Engineer: The target is Extracellular matrix regulatory protein A.

Target sequence: MTIKLINIGFGNIISANRMISIVSPESAPIKRMIQDARDRGMLIDATYGRRTRAVVVMDSDHIILSAVQPETVAHRLSVKEEIMDEGQG

Starting minibinder: DLEEEIEKLSEEQRRYLKRALKIVELILKYMAEDDDDADIEVYFPADKKLARILRRASRRLNKRIEKKYGKKLKRIKLKSANDDDDDD

In silico complex, binder last:
Amino acid sequence: MTIKLINIGFGNIISANRMISIVSPESAPIKRMIQDARDRGMLIDATYGRRTRAVVVMDSDHIILSAVQPETVAHRLSVKEEIMDEGQG
Amino acid sequence: DLEEEIEKLSEEQRRYLKRALKIVELILKYMAEDDDDADIEVYFPADKKLARILRRASRRLNKRIEKKYGKKLKRIKLKSANDDDDDD
Repeated sequence: MTIKLINIGFGNIISANRMISIVSPESAPIKRMIQDARDRGMLIDATYGRRTRAVVVMDSDHIILSAVQPETVAHRLSVKEEIMDEGQG
Repeated sequence: DLEEEIEKLSEEQRRYLKRALKIVELILKYMAEDDDDADIEVYFPADKKLARILRRASRRLNKRIEKKYGKKLKRIKLKSANDDDDDD
């Protein structure tokens, strides 16, 4: 079994095998989902202080906030990802 | 029919599907509880076959939640991780 690693911004590497979904943080239902995860201690903020662009839901029920757009994260799932991410745009 | 397709999935695929549907359900419940009509798109790291099954199961779930809350809910747009171009 091959472990696929995905960069979700700023060198934050996660296992694609553990990822369930990616969604935009723009809507109220998603913001509520984020707050619920925060209240349960299950929120991981990987934005490094930048604006949240994507909400990544993991199979552990953790929610990860990323400053990378949802479309970009989704694209990285469809291609072979390198372990290290250099030259972030 | 849908149940047959789910049964043909591997255990790993079924586990993924179950978890993905829990997320969809949670979003729908929040939409229903909060009277939210937002347009929501969710990207799933699923191949085209699994994504199709997920979409079908999600539609059934949407109707179940609508019945439970007595209100119409917008559909959640479920997109495959490999874009709209699933080509064969």

Analyst: All structures and binding outcomes here are computed, and none has been checked by experiment.

Engineer: Round 1 changes the binder by Tyr30Phe + Val42Arg + Asn82His. What happens?

Analyst: The predicted effect is strongly negative, so the starting sequence remains the working design. Phe30 keeps tyrosine's contacts with the target's Pro29, Arg32 and Met33, and His82 only grazes the target. Arg42 adds a hydrogen bond to the target's Ser21, but the binder's neighbouring Tyr43 and Phe44 lose contacts. A long, charged side chain may unsettle this binder strand.

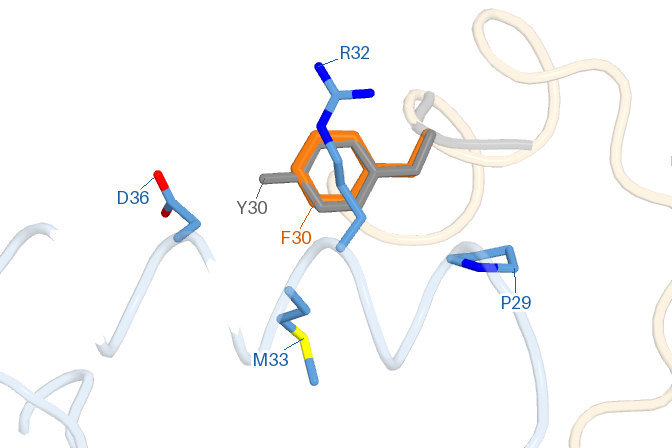
Tyr30Phe beside the target's Pro29, Arg32 and Met33, with the old side chain gray, the new one orange and target residues blue. In every panel, a dashed line is a polar contact in that particular model; the text follows the consensus of the predictions, so the two can differ.

Engineer: Round 2 is Met31Leu + Glu33His + Glu41Leu + Phe44Leu.

Analyst: This is predicted to diminish binding and is dropped. Leu31 and Leu41 behave much as before, but His33 gives up the salt bridge to the target's Arg32, and the smaller Leu44 no longer reaches its Ser21. The binder's Arg19 also loses a hydrogen bond. Any of these losses could matter.

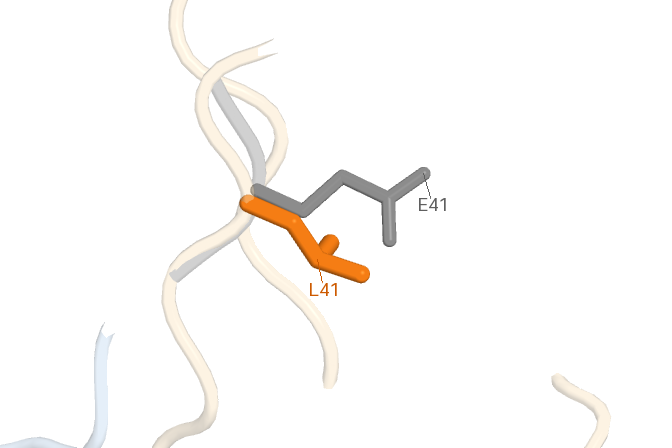
Glu41Leu, with no target residue close enough to be drawn.

Engineer: What about Lys22Arg + Tyr30Asn + Asn82Tyr in round 3?

Analyst: They are predicted to boost binding and give a new working design. Asn30, on the binder's second helix, trades contact with the target's Met33 for a hydrogen bond to the backbone of its Pro29. Tyr82, in a loop, lays a ring against the target's Leu77, while Arg22 has no lasting contact. Both the polar anchor and the added hydrophobic contact may contribute.

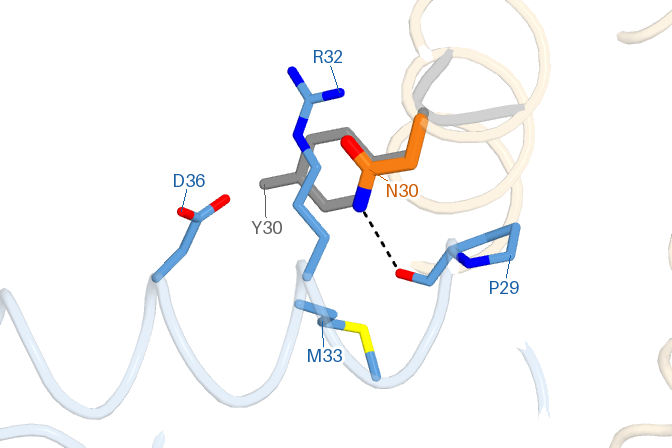
Tyr30Asn beside the target's Pro29, Arg32 and Met33.

Engineer: Round 4 tries Asn30Gln + Ile40Leu + Glu41Tyr.

Analyst: Affinity is expected to fall sharply, so we keep the working design. Gln30, one carbon longer, loses the backbone hydrogen bond. On the binder's first strand, Ile40 touches the target's Ser27, Pro29 and Ile30, whereas Leu40 reaches only Ser27. Tyr41 stays peripheral. Length and branching seem to matter even between similar residues.

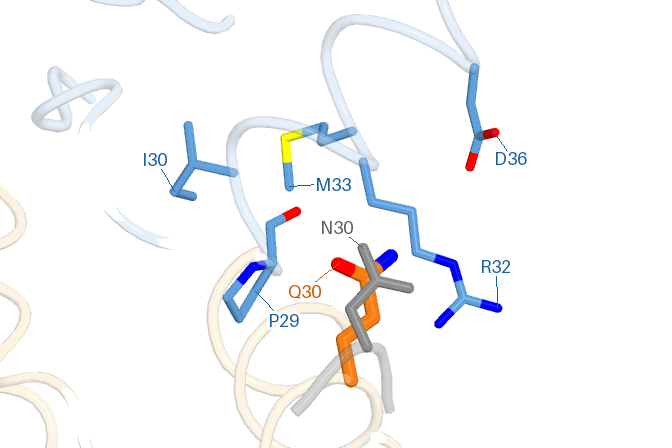
Asn30Gln near the target's Pro29, Ile30, Arg32 and Met33.

Engineer: And round 5, Ile23Val + Asn30Phe + Asp36Glu + Ala81Glu?

Analyst: The set is predicted to be harmless, but offers no gain and is not kept. Val23 still meets the target's Val57. Phe30 exchanges the hydrogen bond for contact with its Met33, Glu36 adds its Ala28, and Glu81 withdraws from its Leu77. Gains and losses may cancel, and the Asn30 hydrogen bond appears replaceable.

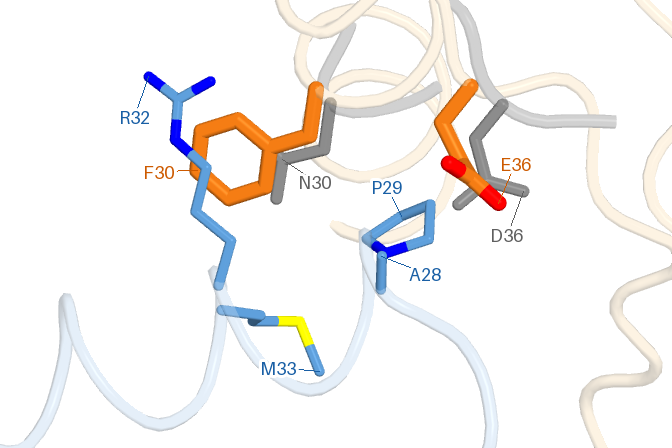
Asn30Phe + Asp36Glu near the target's Ala28, Pro29, Arg32 and Met33.

Engineer: Round 6 is Pro45Ile alone.

Analyst: The predicted effect is neutral, and proline stays. In the loop after the binder's first strand, Ile45 retains the target's Met19 and Leu77 and adds its Ile20. That extra hydrophobic contact brings no clear benefit.

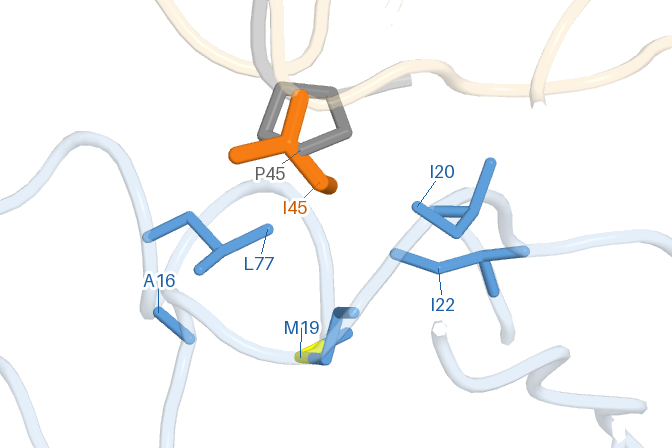
Pro45Ile among the target's Ala16, Met19, Ile20 and Leu77.

Engineer: How does Tyr16Phe + Ala20Gly + Asp34Leu fare in round 7?

Analyst: It is expected to enhance affinity and becomes the working design. Leu34, on the second helix, gives up a salt bridge with the target's Arg32 but lies against that residue and Ala28. Phe16 still touches the target's Ile20 without tyrosine's hydrogen bond, and Gly20 remains marginal. The binder's Arg22 gains a salt bridge to the target's Asp61. That pairing or leucine's nonpolar contact could explain the gain.

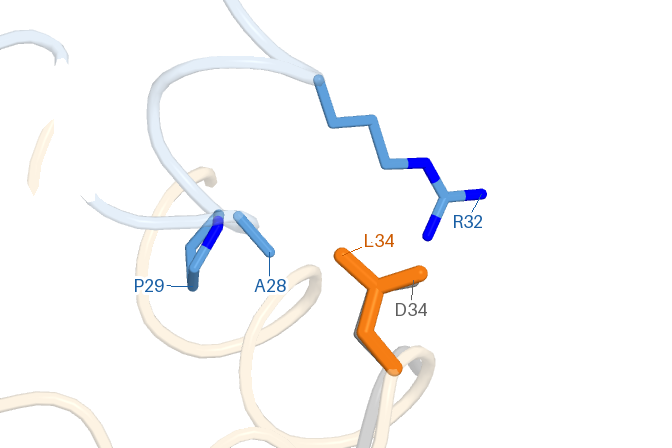
Asp34Leu beside the target's Ala28, Pro29 and Arg32.

Engineer: Round 8 brings Leu34Arg + Ala38Ser + Glu41His.

Analyst: These are predicted to be very harmful and are discarded. The binder has no reliable modelled placement, so its new contacts are unknown. Arg34 would put a positive charge where leucine meets the target's Arg32, making repulsion plausible, though the other two changes cannot be cleared.

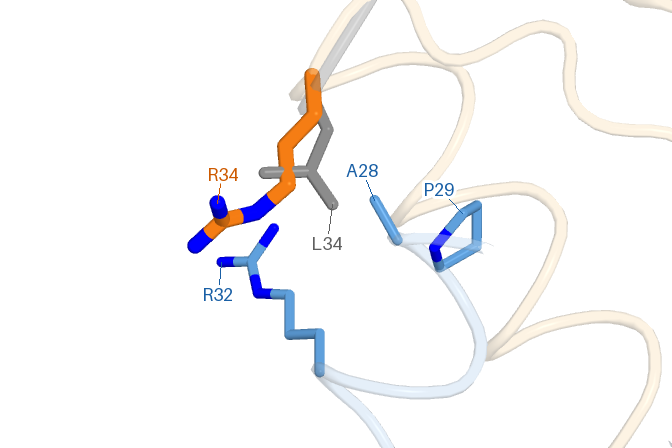
Leu34Arg laid onto the earlier design's pose, near the target's Ala28, Pro29 and Arg32.

Engineer: What does Pro45Asn do in round 9?

Analyst: It is predicted to be helpful, and the working design takes it. Asn45 keeps the target's Leu77 and hydrogen-bonds to the backbone of its Ala16 and Met19. Its own backbone also bonds with that of the target's Ile20. Proline lacks a backbone NH, but isoleucine has one and gave no gain, so asparagine's side-chain amide is probably important.

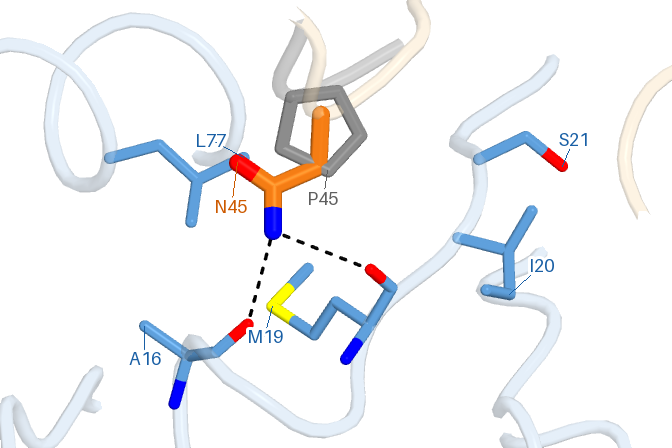
Pro45Asn among the target's Ala16, Met19, Ile20 and Leu77.

Engineer: Round 10 is Val24Ile + Tyr43Ile + Leu78Ile + Asp88Gln.

Analyst: The predicted effect is positive, and all four enter the working design. Only position 43 holds steady contact with the target. Ile43 keeps the backbone hydrogen bond to the target's Ile22 and still meets its Pro70 and Ala74, but sheds packing against Ile22 and Glu71. The contacts don't explain the gain, although isoleucine generally suits strands.

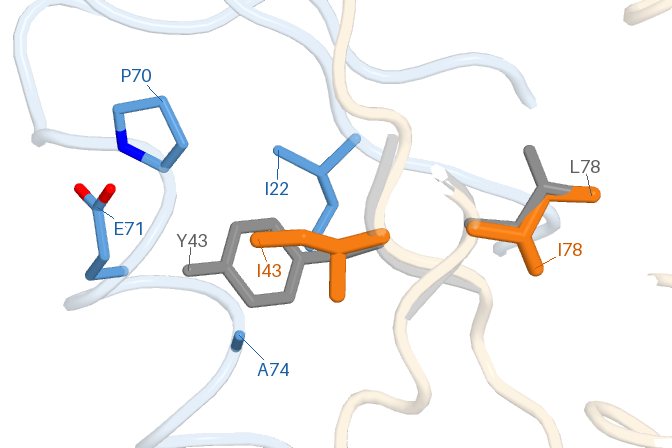
Tyr43Ile + Leu78Ile, with the target's Ile22, Pro70, Glu71 and Ala74.

Engineer: For round 11, Gln13Glu + Glu41Lys + Lys63Arg + Tyr82Phe?

Analyst: Predicted binding is about the same, so none is adopted. Lys41 turns a like-charge encounter with the target's Glu71 into a salt bridge, with no net benefit from the set. Phe82 meets the target's Leu77 and Ser78 as tyrosine does, suggesting the hydroxyl is optional. Positions 13 and 63 remain off the interface.

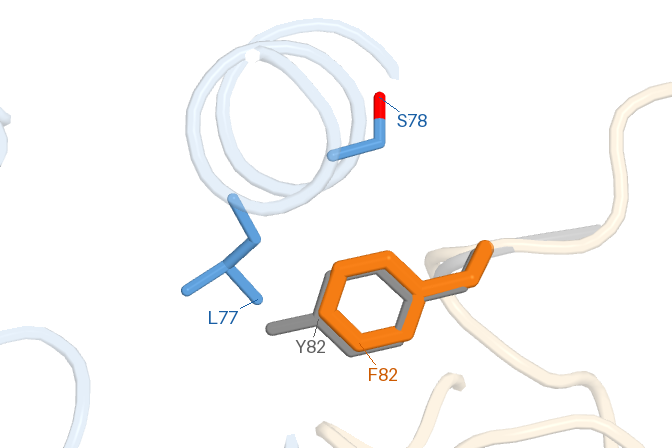
Tyr82Phe beside the target's Leu77 and Ser78.

Engineer: Round 12 tests Phe16Met.

Analyst: It is predicted to be harmless, though no better, and phenylalanine stays. Both side chains rest against the target's Ile20, so a flexible hydrophobic chain seems to serve as well as a ring.

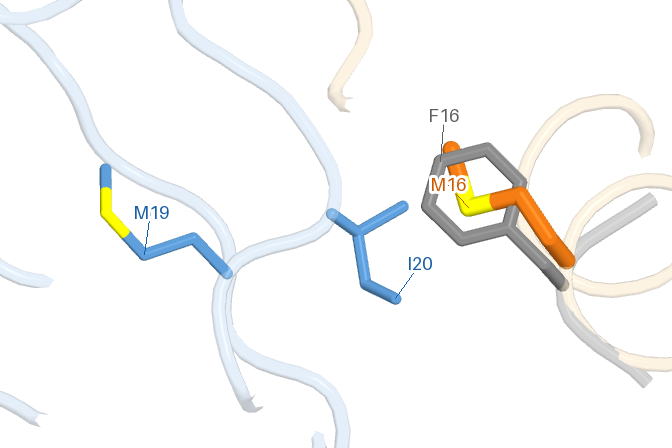
Phe16Met beside the target's Met19 and Ile20.

Engineer: And Ala81Met in round 13?

Analyst: That is expected to reduce affinity, so alanine remains. Met81 keeps the target's Ala74 and Leu77 and extends to its Met19 and Ile22, but the binder's Asn45 loses contact with Leu77. The longer chain may crowd that neighbour, costing more than it adds.

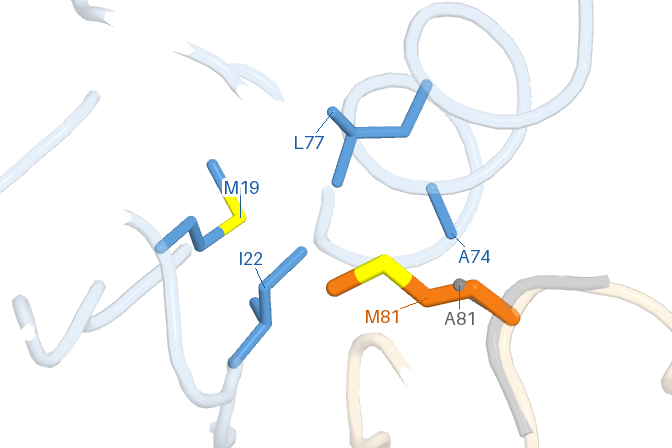
Ala81Met among the target's Met19, Ile22, Ala74 and Leu77.

Engineer: Round 14 combines Arg19Lys + Met31Ile + Phe44Tyr.

Analyst: The predicted effect is negligible, and the working design stands. Lys19 preserves arginine's contacts with the target's Ile20 and Asp59, including the backbone hydrogen bond, and adds a salt bridge to its Asp61. Ile31 still meets the target's Pro29, and Tyr44 its Ile20 and Ser21. Each replacement appears to fill the same role.

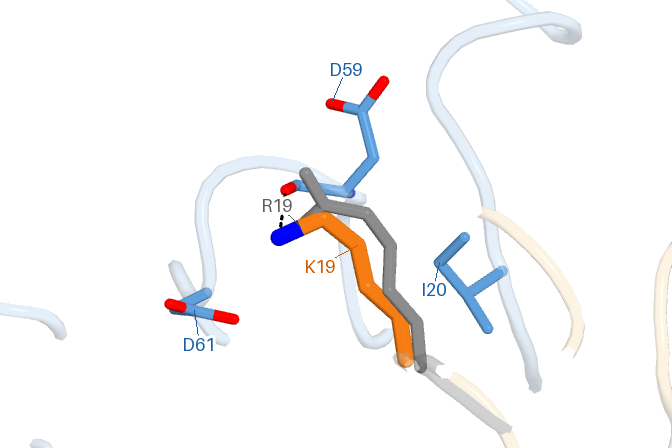
Arg19Lys near the target's Ile20, Asp59 and Asp61.

Engineer: What follows from Asn30Trp + Asp36Trp + Ala81Leu in round 15?

Analyst: They are predicted to be harmful and are left out. Trp36 spreads across the target's Ser27, Ala28 and Pro29, but Trp30 loses the backbone hydrogen bond, and the binder's Glu33 loses its salt bridge. Leu81 reaches nothing new, while the binder's Asn45 again parts from the target's Leu77. Added bulk may be displacing useful contacts.

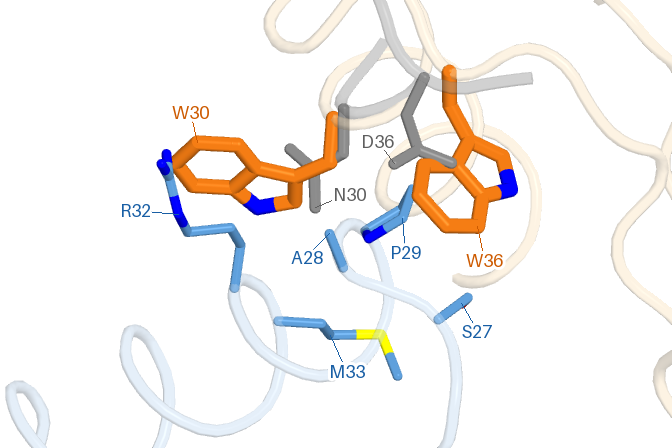
Asn30Trp + Asp36Trp near the target's Ser27, Ala28, Pro29 and Arg32.

Engineer: Round 16 is Ala38Thr + Ile43Val + Asn45Trp.

Analyst: This is predicted to diminish binding greatly, and we set it aside. Thr38 gains contact with the target's Ser27, but the shorter Val43 loses its Pro70 and Ala74. Trp45 keeps the main-chain bond to the target's Ile20 while forfeiting those to Ala16 and Met19. Binder positions 81 and 82 also leave the target's Leu77, suggesting the whole patch is disturbed.

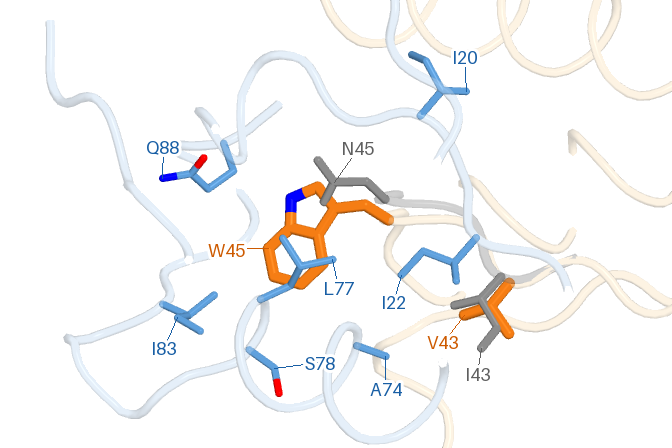
Asn45Trp + Ile43Val near the target's Ile20, Ile22, Ala74 and Leu77.

Engineer: How about Met31Ile + Ile43Val + Asn45Tyr in round 17?

Analyst: The predicted effect is heavily negative, so the working design is unchanged. Ile31 keeps the target's Pro29, but Val43 again misses its Pro70 and Ala74. Tyr45 touches the target's Ala16 and Leu77 without asparagine's side-chain hydrogen bonds. Since Val43 accompanies both aromatic replacements, the cost cannot be assigned to position 45 alone.

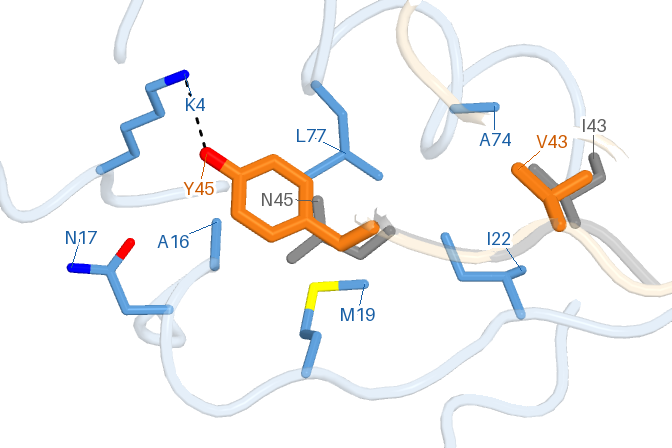
Asn45Tyr + Ile43Val near the target's Ala16, Met19, Ile22, Ala74 and Leu77.

Engineer: Round 18 tries Leu26Thr + Asp36Ser + Asp84Gly.

Analyst: Little change in affinity is expected, and they are not carried forward. Thr26 still meets the target's Met33, Ser36 still meets its Pro29, and position 84 has no lasting contact. Smaller side chains seem sufficient here.

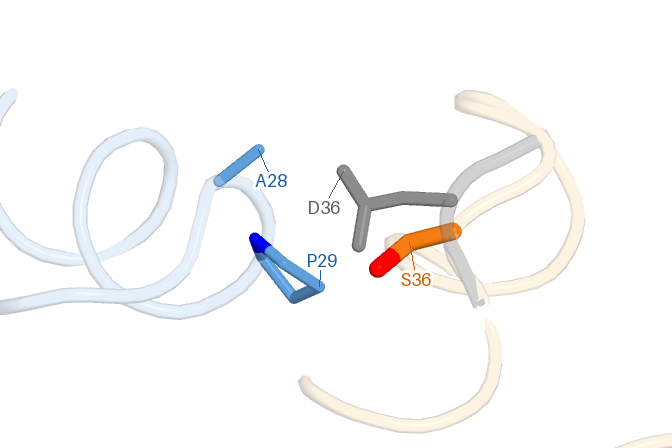
Asp36Ser beside the target's Ala28 and Pro29.

Engineer: Which design is best overall?

Analyst: The one from round 10, which also carries the changes of rounds 3, 7 and 9. It is predicted to bind far better than the start, with a confidently modelled interface.

Final sequence: DLEEEIEKLSEEQRRFLKRGLRIIELILKNMAELDDDADIEVIFNADKKLARILRRASRRLNKRIEKKYGKKLKRIKIKSAYDDDDDQ

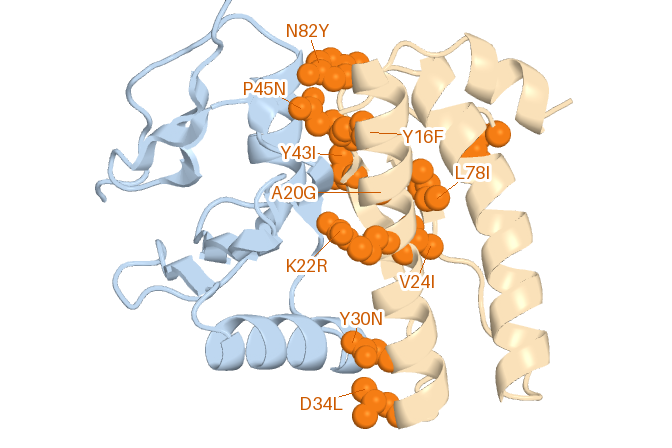
The final complex, with the target pale blue, the binder pale orange and side chains that differ from the start as orange spheres.

Engineer: What does this target want from a binder?

Analyst: The predictions favor a binder strand and loop that hydrogen-bond to the target's backbone at Ile22 and Ile20. The clearest single gain is Asn45, whose small amide also reaches the backbone of the target's Ala16 and Met19. Nearby, they favor binder Ile40 and Ile43, a ring at 44, a small Ala81, and a ring at 82 against the target's Leu77.

Along the binder's helix, they favor hydrophobic side chains at 16 and 23 for the target's Ile20 and Val57, and positive ones at 19 and 22 near its Asp59 and Asp61. Binder Asn30, Glu33 and Leu34 suit the patch around the target's Pro29 and Arg32.

They disfavor methionine at 81 and, less certainly because these came with other changes, arginine at 34 or 42, leucine at 40, valine at 43 and large rings at 45. Extra contact is not enough, especially when a neighbour loses its own.